User: A phenylalanine sits in the middle of the site I am looking at, on an M35 family metallo-endopeptidase from Stenotrophomonas. How does my 63-residue minibinder meet it?

Target: MTFNETARYRSWFGEHGDPNIANPINDRIRKTISGVATRFALLKPPSCDCPEEMVADTIAWISTAVPYVVNYCPGFFDLPVGPHVPSGSRAATIYHEVTHFADAHALATTDLDEQFPSPEDARYVARTARDLASEHAYGYEYFADNHGNEN

Starting binder: MSDEEDLKKLSIAIAIAQLHEKFAQLSRNSKNSEKKFKKNLKEFIKRLEKGEKVSEELFKELL

In silico complex, binder last:
């Protein structure tokens, strides 16, 4: 069974048709998921630079002008460590941020202007706008966290 | 490629995220050397590929 035939994949990325037919959207999603080790191997040292105006509202952030630097705000260290937690997790947050960086095999994700940040929002995007789900950093975050504990 | 291979790559990425946040916690008030981090990251990935599990003991060894 391929990724796009699982309940987990469908929940976060939607229905993408016959897995035996070439599909550039499925290719993008699979490259993003399976290629993350390449992106993670490029990570620069962590930064704890958090502008004062971001401290209250931001857990972690990146700038495409400073590739592969993830910046941690103080609230990040209050998150639970492990996956499968309702309030979000440290590892899933970092995974989310790393998907924003393009690599040789996949395009960067977006946050969709923070319009759809919750797990239910990400599932809504997957049901109604599958093309956007393929670029949605929160969808990848909750897939990596296995937030719904789907198979 | 197989789903098992893709899930293994995801598992390694999550493990690297754990290493990365541990370094961030240790360096909140100091600067890290890029050379030191890259060396530690390469060794960490190598040990995971050999089947070593993520643990506090492993983090203590690599800092």
């Amino acid at each position: 069974m391929t990724f796009n035939e699982t309940a987990r994949y469908r929940s976060w990325f939607g229905e993408h048709g016959d897995p035996n037919i070439a599909n550039p959207i499925n290719d993008r999603i699979r490259k993003t998921i399976s290629g993350v080790a390449t992106r993670f191997a490029l990570l620069k040292p962590p930064s704890c630079d958090c502008p004062e105006e971001m401290v209250a509202d931001t857990i972690a952030w990146i700038s495409t002008a400073v590739p592969y630097v993830v910046n941690y705000c103080p609230g990040f260290f209050d998150l639970p460590v492990g996956p499968h937690v309702p309030s979000g997790s440290r590892a899933a947050t970092i995974y989310h941020e790393v998907t924003h960086f393009a690599d040789a095999h996949a395009l960067a994700t977006t946050d969709l202007d923070e319009q759809f940040p919750s797990p239910e929002d990400a599932r809504y995007v997957a049901r109604t706008a599958r093309d956007l789900a393929s670029e949605h950093a929160y969808g990848y975050e909750y897939f990596a966290d296995n937030h719904g504990n789907e198979n | 490629m197989s789903d098992e291979e893709d899930l293994k790559k995801l598992s390694i990425a999550i493990a690297i995220a754990q290493l990365h946040e541990k370094f961030a916690q240790l360096s909140r008030n100091s600067k890290n050397s890029e050379k030191k981090f890259k060396k530690n990251l390469k060794e960490f990935i190598k040990r995971l590929e050999k089947g070593e599990k993520v643990s506090e003991e492993l983090f203590k060894e690599l800092l």

Reply: That is target Phe40. The binder's first helix runs across it, from target Phe3 to Phe77, while the second meets target Ala41 and the loop from Leu43 to Pro46. All structures and binding effects here are a prediction model's plausible guesses, not measurements.

User: I am thinking about L10I with F37M. Worth it?

Reply: Probably not; binding is predicted to fall sharply. Binder Leu10 rests against target Tyr95, Phe143 and Ala144, and binder Phe37 covers the loop. The mutant cannot be placed reliably, and neither replacement can be singled out.

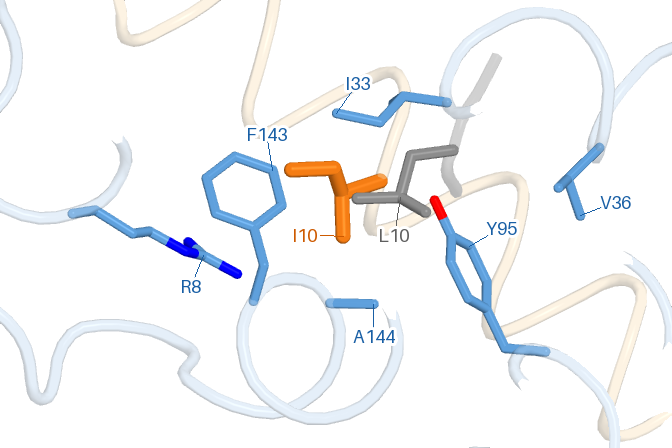
L10I, with the old side chain gray, the new one orange, and target residues including Tyr95 and Phe143 blue. Here and below, any dashes link polar atoms that lie close in one sampled model; only those that persist from model to model count as bonds in the text.

User: Does E4K reduce affinity?

Reply: Yes, predicted affinity drops. Neither side chain has a steady target partner. Binder Glu21 loses touch with target Ile94, but the contacts offer no clear explanation.

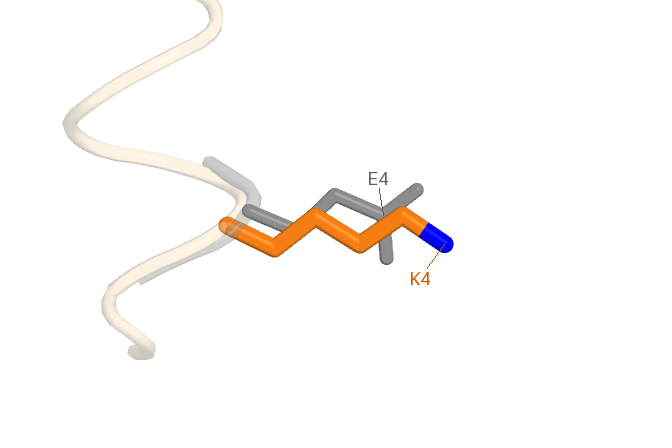
E4K, with no target residue close enough to draw.

User: Does H20F enhance binding?

Reply: No, it greatly reduces predicted binding. Binder His20 nestles among target Leu43, Pro46, Val70 and Tyr72, hydrogen bonding to Tyr72 and the Lys44 backbone. Phenylalanine can make neither bond, which may be why no dependable pose emerges.

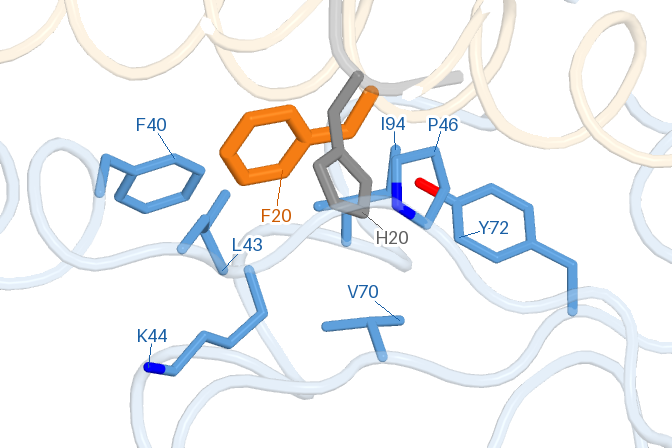
H20F laid onto the earlier design's pose, near target Lys44, Pro46 and Tyr72.

User: Tighter or looser after A13S with Q25E?

Reply: Tighter, as modelled, so this mutant becomes the baseline. Binder Ser13 keeps alanine's contacts with target Phe40 and Tyr95 but loses Val36. Binder Glu25 stays against target Phe77 and adds a salt bridge to Arg90. That charge pairing may help, though the two replacements are not separated.

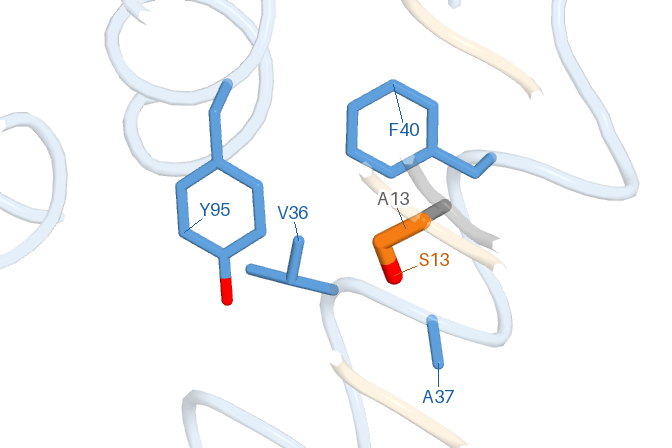
A13S beside target Val36, Phe40 and Tyr95.

User: With H20F on this baseline, does the binder hold on as well as before?

Reply: No, it is predicted to hold far less well. Again the hydrogen bonds to target Tyr72 and Lys44 are forfeited and the placement is uncertain, suggesting this niche needs a ring with polar atoms.

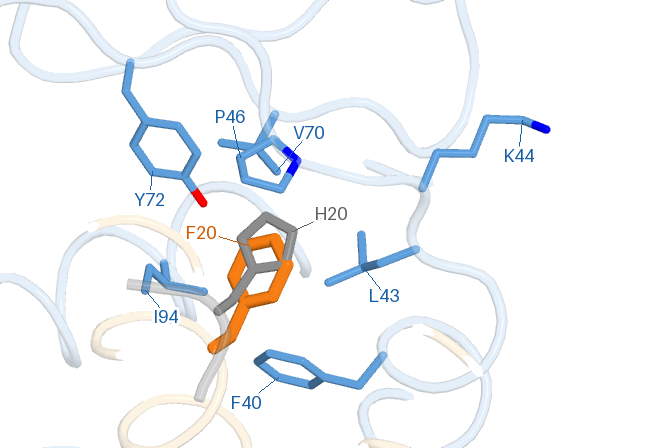
H20F among target Leu43, Lys44, Pro46 and Tyr72.

User: Describe the binding consequence of F37N.

Reply: A steep predicted decline. Binder Phe37 lies along target Leu43, Lys44, Pro45 and Pro46. Small, polar asparagine probably cannot cover that largely nonpolar surface, and the mutant finds no convincing fit.

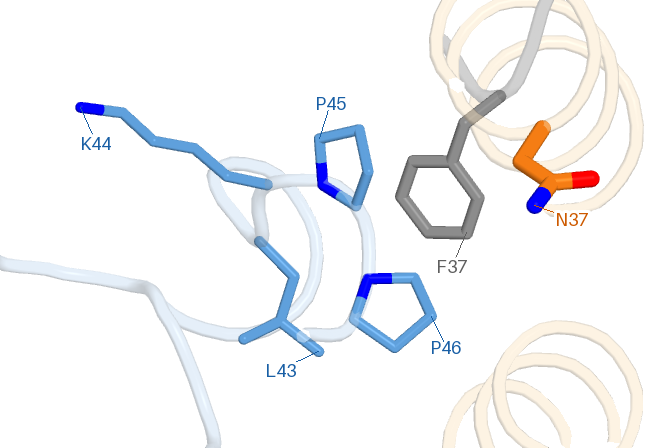
F37N beside the target loop from Leu43 to Pro46.

User: Is K38L worth making?

Reply: Probably not; a large loss of binding is predicted. Binder Lys38 sits near the similarly charged target Lys44, so leucine might seem a relief, yet the mutant has no trustworthy pose. The contacts do not explain why.

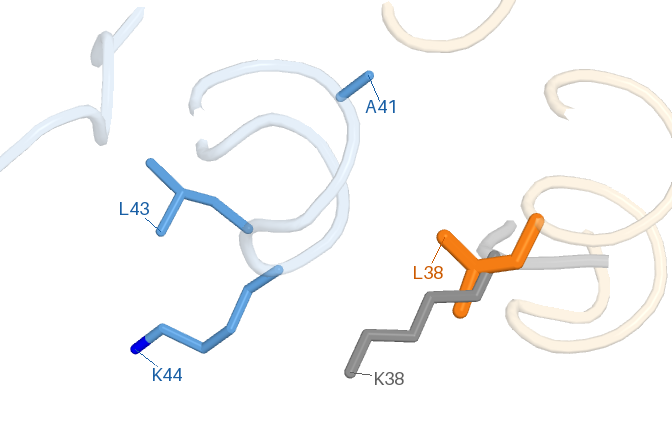
K38L near target Ala41, Leu43 and Lys44.

User: Does E21A reduce affinity?

Reply: No, it raises predicted affinity and joins the baseline. Binder Glu21 touches target Phe76, Arg90 and Ile94, forming a salt bridge with Arg90. Alanine loses the bridge and Ile94, while binder Gln18 gains target Val81. With binder Glu25 already paired to that arginine, a second acid among nonpolar neighbours may cost more than it returns.

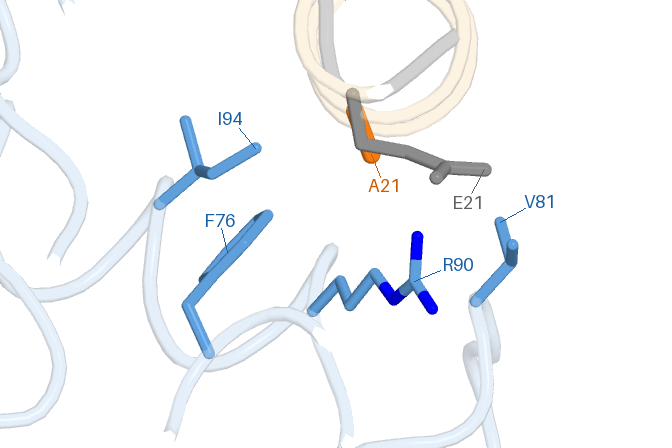
E21A facing target Phe76, Arg90 and Ile94.

User: Does D6L enhance binding?

Reply: Yes, computed binding improves, and the replacement is kept. Binder Asp6 touches target Phe3 and forms a salt bridge with Arg30. Leucine instead lies against Phe3, Arg30, Ile33 and Ser34, so broader nonpolar packing apparently outweighs the charge pair.

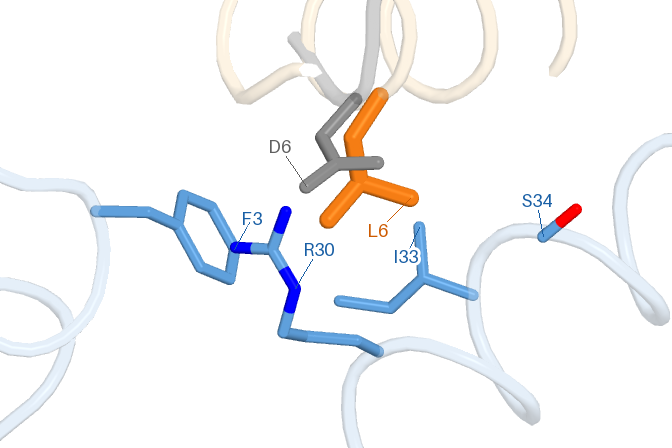
D6L among target Phe3, Arg30, Ile33 and Ser34.

User: Tighter or looser after I16L?

Reply: Looser, by prediction. Both side chains meet target Phe40, although binder Glu34 stops packing against target Lys44. Isoleucine's branching may fit better, but the contacts say little.

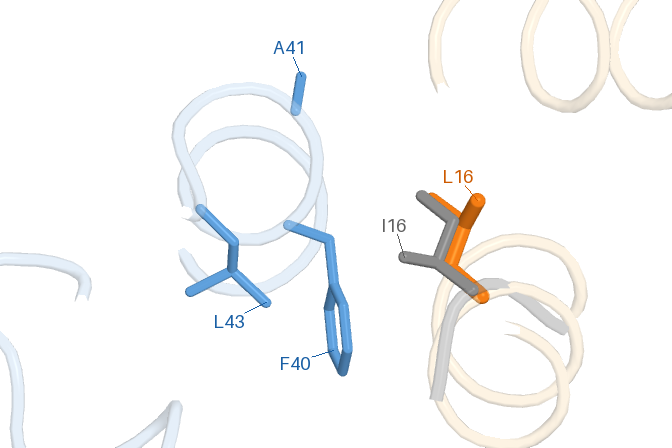
I16L beside target Phe40, Ala41 and Leu43.

User: Does the L10A mutant hold on as well as the baseline?

Reply: No, it is expected to hold less well. Alanine keeps target Phe143 and Ala144 but no longer reaches Ile33 or Tyr95, probably leaving the pocket underfilled. Binder Asp3 and Leu6 also let go of target Phe3.

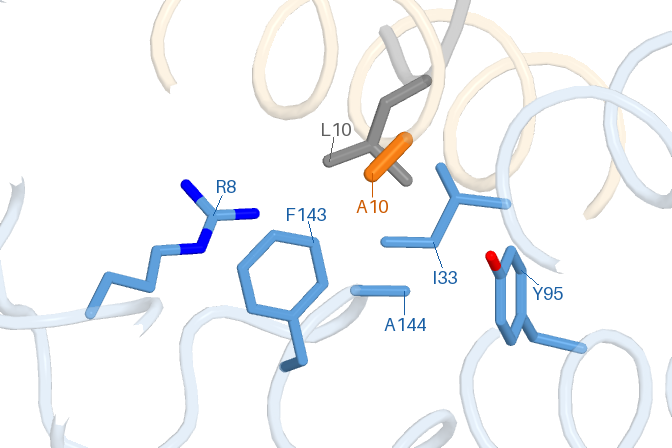
L10A among target Ile33, Tyr95, Phe143 and Ala144.

User: Sum up the binding consequence of F37I.

Reply: A predicted decline. Isoleucine touches target Pro45 and Pro46 but gives up Leu43 and Lys44, and binder Glu34 loses its salt bridge to that lysine. Being hydrophobic seems insufficient without the ring's breadth.

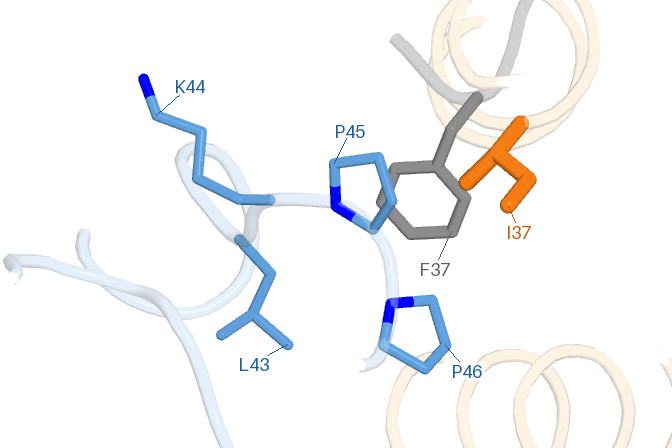
F37I beside target Leu43, Lys44, Pro45 and Pro46.

User: I am considering A17F. Worth it?

Reply: Probably not; predicted binding falls a long way. Binder Ala17 tucks against target Phe40, Ala91 and Ile94. Phenylalanine also reaches Val36, Leu43, Tyr95 and Val98, but those added contacts likely reflect crowding where the helix needs to sit close.

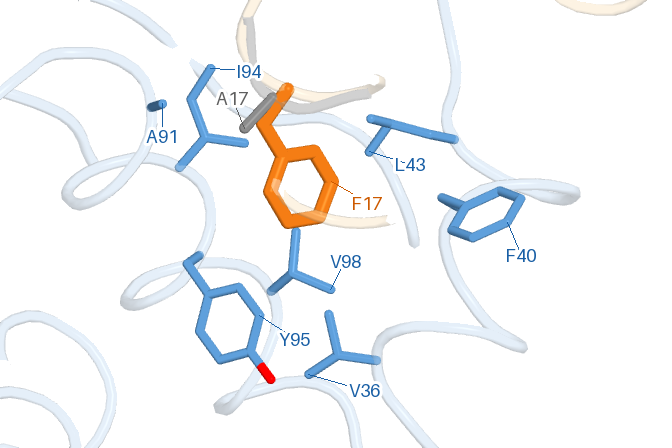
A17F surrounded by target residues including Phe40, Ala91 and Ile94.

User: Does I14Y reduce affinity?

Reply: No, predicted affinity is about the same, and the baseline stays. Binder Ile14 touches target Pro83 and Ala144. Tyrosine trades Pro83 for Ala91, Ala92 and Asp145, hydrogen bonding to Asp145 and the Ala92 backbone. Binder Gln18 meanwhile loses target Val81 and Gly82, perhaps cancelling the gain.

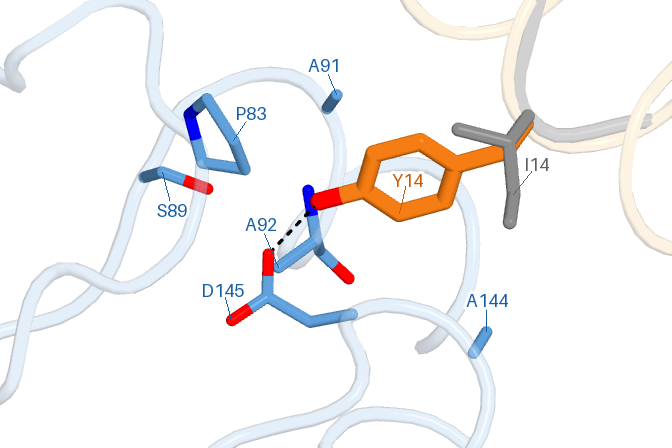
I14Y near target Pro83, Ala92, Ala144 and Asp145.

User: Does Q18R enhance binding?

Reply: No, modelled binding is essentially unaltered, so glutamine stays. It contacts target Val81 and Pro83 and hydrogen bonds to the Gly82 backbone, whereas arginine only grazes target Ala91. Those loop contacts may contribute little.

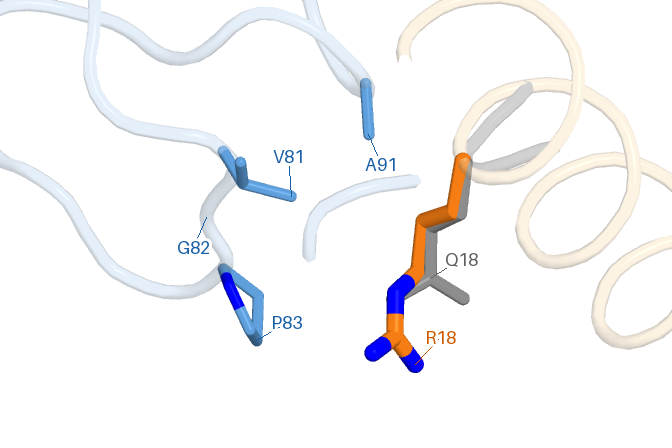
Q18R near target Val81, Gly82, Pro83 and Ala91.

User: Tighter or looser after L10Y?

Reply: Tighter, in the prediction, and this becomes the baseline. Tyrosine retains target Ile33, Tyr95 and Phe143, drops Ala144, and adds a hydrogen bond to Arg8. It seems to fill the pocket while offering a polar tip to the rim.

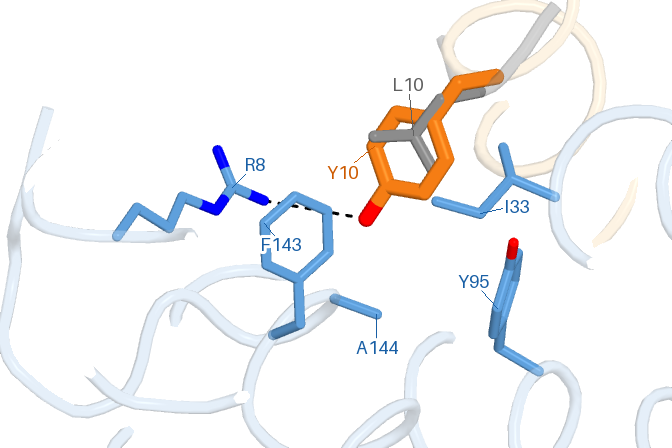
L10Y among target Arg8, Ile33, Tyr95 and Phe143.

User: Does the Y10M mutant hold on just as well?

Reply: No, its predicted grip is weaker. Methionine restores leucine's set of contacts, including target Ala144, but lacks the bond to target Arg8. That points to a benefit from tyrosine's hydroxyl, its ring, or both.

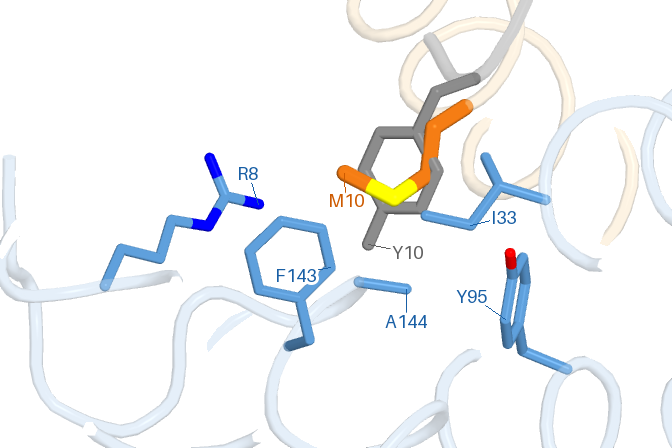
Y10M among target Arg8, Tyr95, Phe143 and Ala144.

User: Which design comes out best overall?

Reply: The one carrying D6L, L10Y, A13S, E21A and Q25E. It is predicted to bind far better than the start, with a confidently modelled interface.

Final binder: MSDEELLKKYSISIAIAQLHAKFAELSRNSKNSEKKFKKNLKEFIKRLEKGEKVSEELFKELL

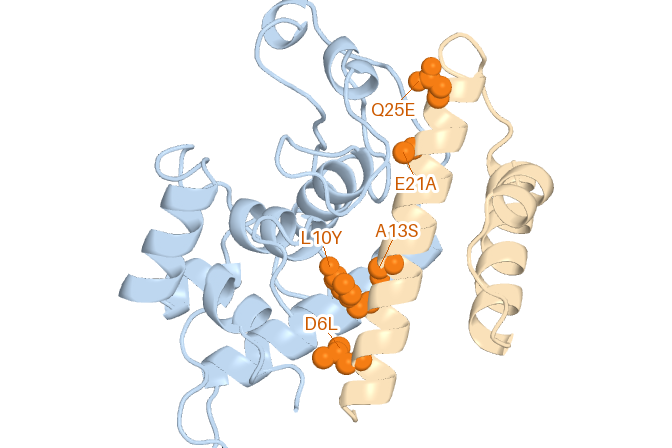
The whole final complex, target pale blue and binder pale orange, with side chains that differ from the start as orange spheres.

User: So what does this target want from a binder?

Reply: The predictions favor a first helix with leucine at position 6 against target Phe3 and Ile33, tyrosine at 10 reaching target Arg8, isoleucine at 16 on target Phe40, and histidine at 20 bonding to target Tyr72 and the Lys44 backbone. Alanine suits binder positions 17 and 21. Binder Ser13 and Glu25, the latter facing target Arg90, are supported only as a pair, while positions 14 and 18 tolerate the replacements tried. On the second helix, the predictions favor Phe37 over the target's proline-containing loop, and keeping binder Lys38.

They argue against bulk at binder position 17, a tiny side chain at 10, a nonpolar ring at 20, smaller residues at 37 and, for unclear reasons, lysine at 4.